Biochemist: What surface does this 72-residue minibinder cover? Its target is a formylmethanofuran dehydrogenase subunit E domain-containing protein from Euryarchaeota.

Target sequence: MEPIIIDDGRTLLKITIEEVAKLHEELIDGKPCICVSSSFRAAQLAFSKLWHEEIPKRDDMKIISALPTEGSQQTFKYILGERSKEDFRLELPEGTSVENLASHNHVFTFVRKRTNTSIQVRARPEIFPKEFFQQRKLVEYAIPREETKEEKEEFEKLEREVRDKFLTLPPGDLFISKIGEVVI

Starting binder: GDEDLTAEQRWELLTLLHKIKRAYRHGRASDASLERWRRELEEALRRHPDSEIVQHAAQIFEKLIAQLREQQ

Structural biologist: It covers a patch of helices and loops where glutamates mingle with nonpolar side chains. Binder helix 1 runs from target V98 past Y141 and E140 to E156, while helix 3 meets the target loop carrying I143 and E146. All structures and binding effects here are computed, not measured.

Biochemist: Each trial mutates the incumbent, the best binder so far. What's the likely effect of L14M+L17T+R22K?

Structural biologist: Likely a loss in binding, so the start remains the incumbent. In helix 1, L14 rests against target V98 and Y141, L17 against target I143, and R22 pairs with target E26, E140 and E159. Lysine may span those carboxylates less well than arginine, but the variant cannot be placed reliably, and no single mutation can be blamed.

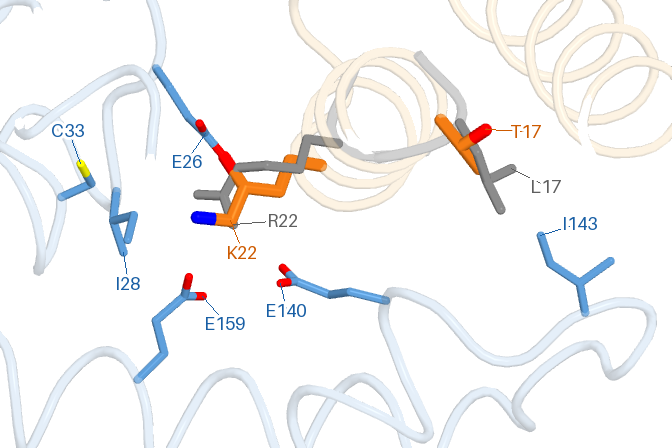
R22K and L17T near target E26, E140, I143 and E159, with old side chains gray, new ones orange and target residues blue. In every panel, a dashed line is a polar contact in that particular model; a bond that most other predictions lack is treated as absent in the text.

Biochemist: Determine whether binding rises after R10K+K19I+K63R.

Structural biologist: No, predicted binding stays flat, and nothing is kept. Helix 1 gives up the salt bridges from R10 to target E99 and from K19 to target E70, while R63 in helix 3 preserves the one to target E146. The two lost pairs may contribute little.

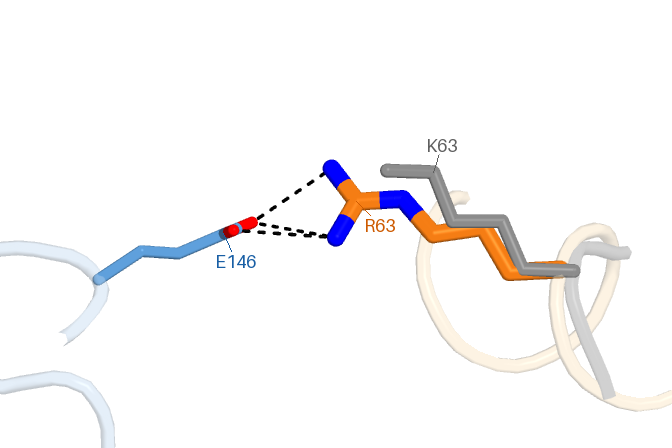
K63R beside target E146.

Biochemist: Does K21M+R25E+I60E lose or gain affinity?

Structural biologist: It loses a great deal of predicted affinity and is discarded. Binder K21 pairs with target E147, R25 with target E140, E156 and E159, and I60 grazes target E146. The variant has no dependable placement, but removing two positive charges and adding two negative ones probably repels this acidic surface.

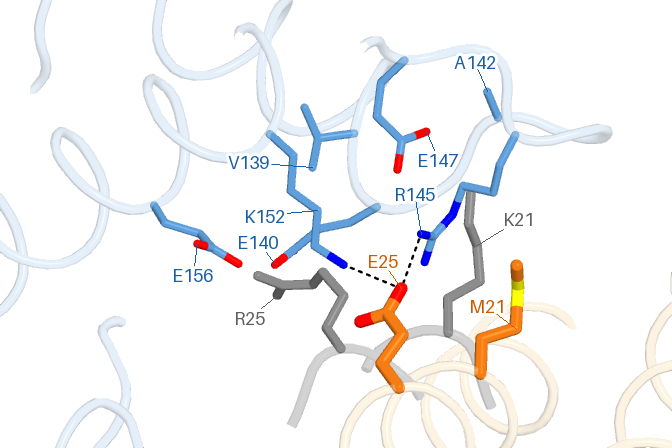
R25E and K21M near target E140, E147, K152 and E156.

Biochemist: Does W11Q+K21R+Q59K impair binding?

Structural biologist: No, modelled binding is about the same, and the incumbent stays. Binder Q11 loses tryptophan's packing against target P68 and L92 but hydrogen-bonds to the V98 backbone. Binder R21 adds backbone bonds to target A142 and R145, and K59 pairs with target E146. These extra polar contacts bring no evident net gain.

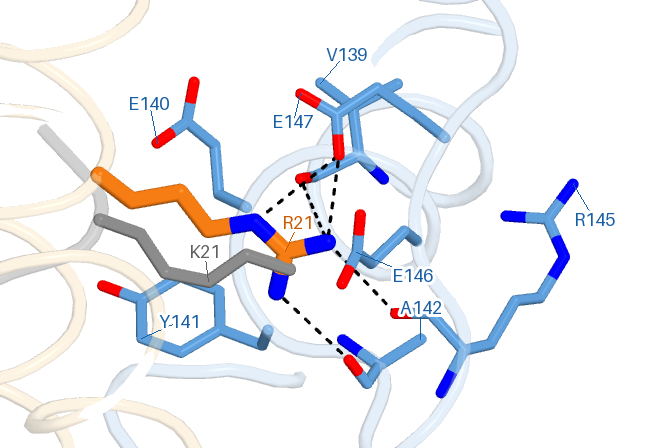
K21R among target V139, A142, R145 and E147.

Biochemist: Does K21R+Q59E make a better or a worse binder?

Structural biologist: A worse one, by prediction, so it is dropped. Binder R21 makes the same contacts as in the previous trial, but E59 in helix 3 loses glutamine's light touch on target E146. An acid near that glutamate is a plausible cause, although the two trials also differ at binder position 11.

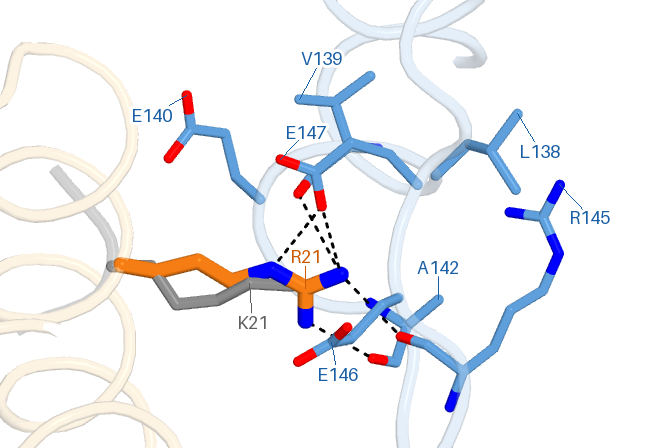
K21R near target V139, E140, A142 and E147.

Biochemist: What's the likely effect of W11N+H18Q+E62A?

Structural biologist: Likely a large gain, and this becomes the incumbent. Binder N11 leaves target P68 and L92, stays against S97 and V98, and bonds to the V98 backbone. Binder Q18 keeps histidine's packing and its hydrogen bond to target E140, losing the one to Y141. Position 62 in helix 3 has no lasting contact either way.

Elsewhere, binder T15 meets target E70, binder R36 pairs with target E25, and K21 moves its backbone bond from target V139 to A142. Compact amides may seat helix 1 better, and one less acid may help, but the credit cannot be divided.

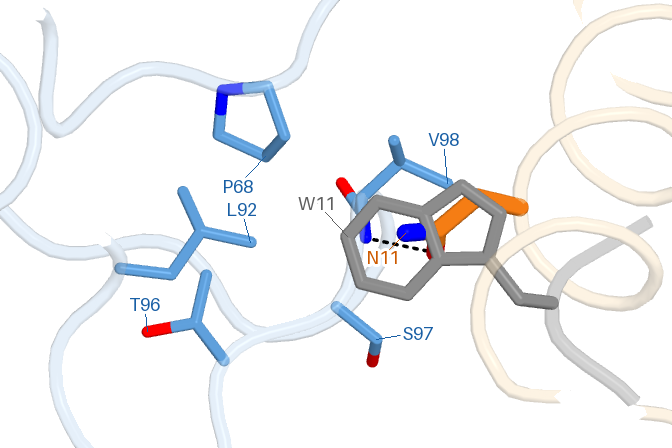
W11N beside target P68, L92, S97 and V98.

Biochemist: Does binding rise after L14A+K19H+R25M?

Structural biologist: No, it is predicted to fall steeply, and the incumbent holds. Binder A14 still touches target Y141 but no longer reaches V98 or E99. H19 trades a salt bridge to target E70 for a hydrogen bond. M25 preserves packing against target V139 and K152 but loses the pairs with E140 and E156, suggesting that bulk alone cannot replace arginine.

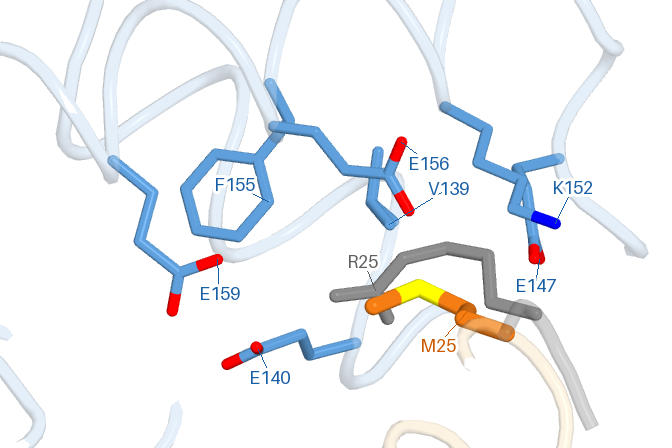
R25M among target V139, E140, K152 and E156.

Biochemist: Does L14V+E52D+I53H lose or gain affinity?

Structural biologist: It is expected to lose heavily and is set aside. Binder V14 keeps leucine's partners, and in helix 3, D52 still brushes target I143 while H53 still lies against it, so the direct contacts explain little. However, binder N11 loses its bond to target V98 and L17 leaves target I143, perhaps reflecting a poorer overall fit.

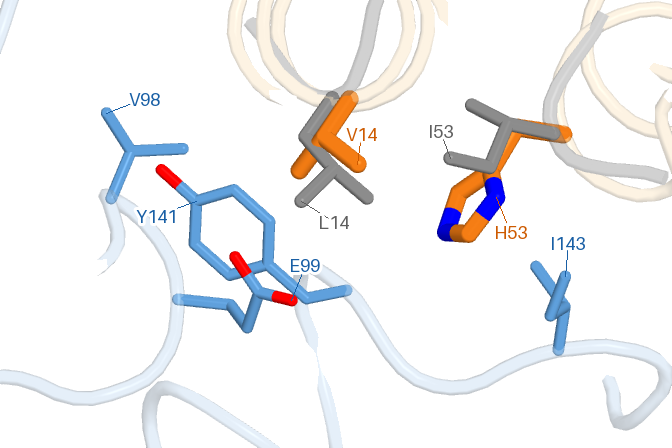
L14V and I53H with target V98, E99, Y141 and I143.

Biochemist: Does R22I+R25E+E52R impair binding?

Structural biologist: Yes, predicted binding is badly impaired, so none is kept. Binder I22 forfeits the salt bridges to target E26, E140 and E159, and binder E25 puts a negative charge near target E147 and E156. R52 loses a faint contact with target I143 and finds no partner. Positive charge apparently needs the right location.

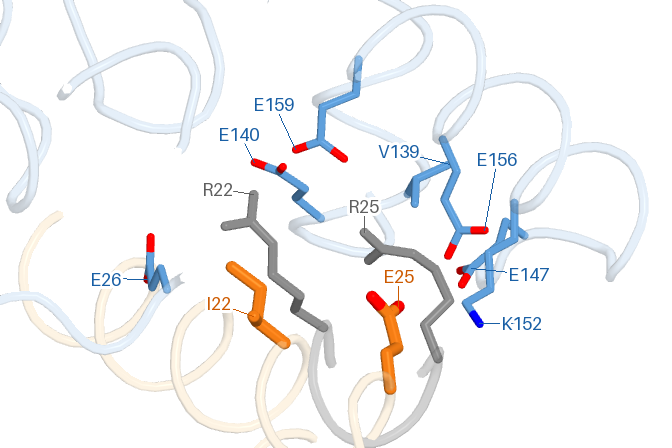
R25E and R22I near target E26, E140, E147, E156 and E159.

Biochemist: Is the binder better or worse with N11D+K21R+H56F?

Structural biologist: Better, as computed, and all three are carried forward. Binder K21 bonded to the target backbone at A142; R21 also reaches that of V139 and R145 and pairs with E147, a job suited to arginine's multiple hydrogen-bond donors. D11 keeps asparagine's contacts despite nearby target E99, and F56, like histidine, covers target I143 and P144, a good match for a nonpolar ring. K21R brought no gain in earlier combinations, so it cannot take sole credit.

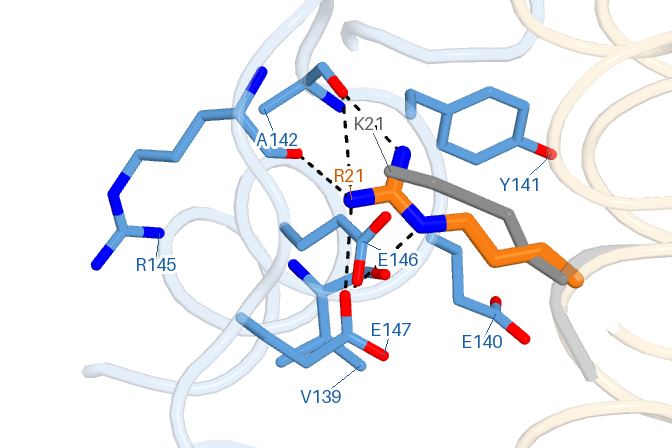
K21R with target V139, E140, A142, R145 and E147.

Biochemist: What's the likely effect of L17Y+A32R?

Structural biologist: Likely a loss, leaving the incumbent in place. Binder Y17 keeps leucine's contact with target I143, adding packing against Y141 and a bond to the A142 backbone. In helix 2, R32 pairs with target E25, where alanine had no partner. These added contacts do not explain the loss.

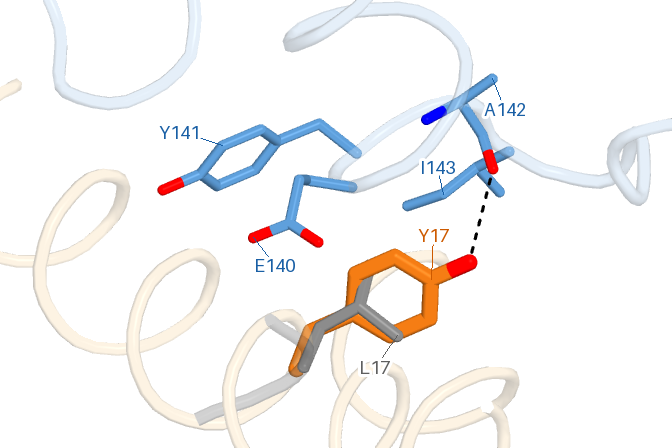
L17Y beside target Y141, A142 and I143.

Biochemist: Determine whether binding rises after S33G+R47L.

Structural biologist: No, it stays flat in the prediction, and neither is adopted. Both sit in helix 2. Glycine removes serine's hydrogen bond to target E25, and position 47 has no stable partner before or after. That bond seems dispensable.

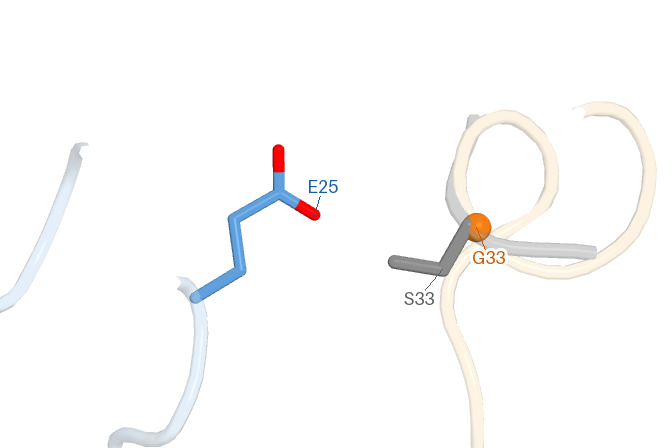
S33G beside target E25.

Biochemist: Does Y24K+H26L lose or gain affinity?

Structural biologist: It gains predicted affinity and becomes the incumbent. In helix 1, Y24 had no consistent contact, whereas K24 forms a salt bridge with target E146. Binder L26 grazes target E156, as histidine did, and also L27. Binder R25 now also leans on target F155, and K63 on target E146. The new charge pair is an attractive explanation, though neither mutation appears alone.

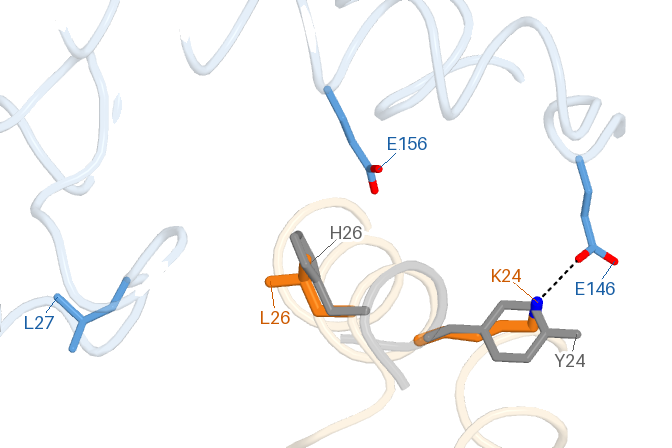
H26L and Y24K near target L27, E146 and E156.

Biochemist: Does R22Q+R25E+I53R impair binding?

Structural biologist: Yes, modelled binding is severely impaired, and the variant is rejected. No trustworthy bound arrangement emerges. It removes both arginines that paired with target E140 and E159 and puts a charge where isoleucine met target I143, probably spoiling both charge matching and nonpolar packing.

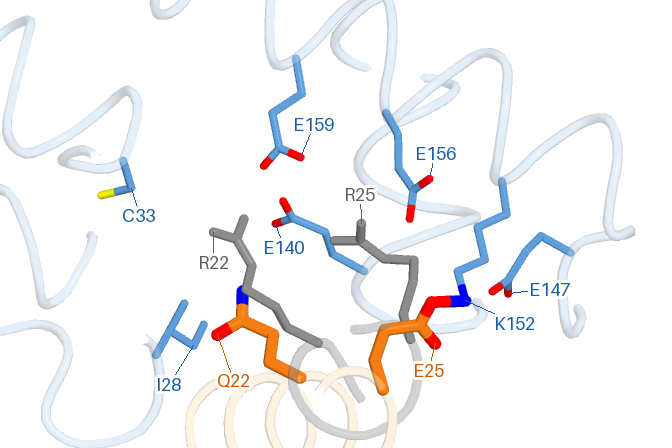
R25E and R22Q near target E140, E147, E156 and E159.

Biochemist: Does L26V+R28M+E52Q make a better or a worse binder?

Structural biologist: Neither; predicted binding is comparable, and the incumbent stays. Binder V26 loses faint contacts with target L27 and E156, and M28, in a loop, those with target L27 and D29. Q52 only skims target I143, where glutamate packed. These positions look peripheral.

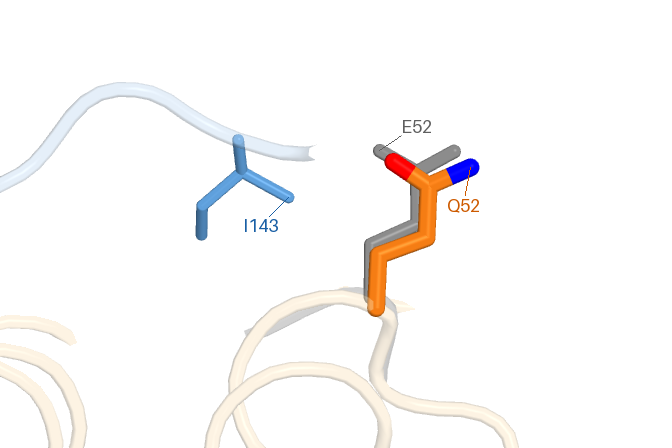
E52Q beside target I143.

Biochemist: What's the likely effect of K19R+R21I+R25D?

Structural biologist: Likely a large loss, so nothing carries forward. The variant's contacts are too uncertain to describe. K19R conserves the charge that faced target E70, but isoleucine's side chain cannot make R21's bonds to the target backbone, and aspartate would probably repel the target glutamates that R25 held.

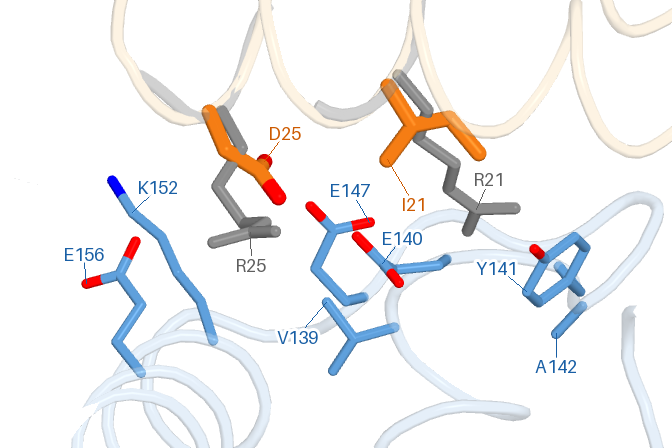
R25D and R21I, with the variant laid onto the incumbent's pose, near target V139, E140, E147 and E156.

Biochemist: Does binding rise after R21V+R22A?

Structural biologist: No, it is predicted to fall sharply, and the incumbent stands. The variant has no reliable placement. Short nonpolar side chains cannot reproduce binder R21's pairing with target E147 or R22's with target E26, E140 and E159. Since binder R25 is untouched, at least one of these two arginines appears important in its own right.

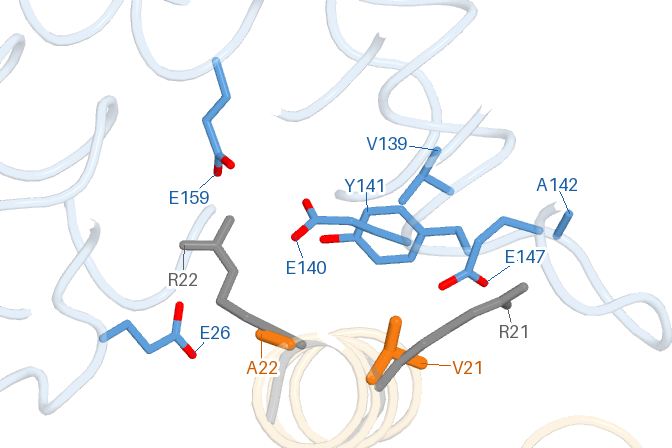
R21V and R22A, with the variant laid onto the incumbent's pose, near target E26, E140, E147 and E159.

Biochemist: Which design is best overall?

Structural biologist: The one carrying W11D+H18Q+K21R+Y24K+H26L+H56F+E62A. It is predicted to bind far better than the start, with a confidently modelled interface.

Its sequence: GDEDLTAEQRDELLTLLQKIRRAKRLGRASDASLERWRRELEEALRRHPDSEIVQFAAQIFAKLIAQLREQQ

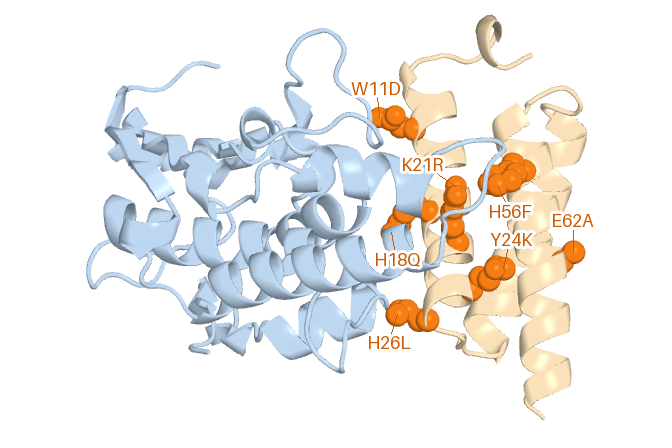
The whole final complex, target pale blue and binder pale orange, with side chains that differ from the start as orange spheres.

Biochemist: What does this target want from a binder?

Structural biologist: The predictions favor a positively charged face on helix 1. Binder R21 grips the target backbone at V139, A142 and R145 and pairs with E147, while binder R22 and R25 between them engage target E26, E140, E156 and E159. Binder K24 and K63 meet target E146.

They also favor fitted nonpolar packing: binder L14 against target V98 and Y141, and binder L17, I53 and F56 around target I143. Compact polar residues suit binder positions 11 and 18, bonding to the target's V98 backbone and E140 respectively, although all these preferences come from combined mutations.

Avoid stripping positive charge from binder positions 21, 22 and 25, or placing acids at 25, 59 or 60, near target glutamates. Be wary of shrinking binder L14, replacing L17 or making I53 polar, since every combination that does so is predicted to bind worse.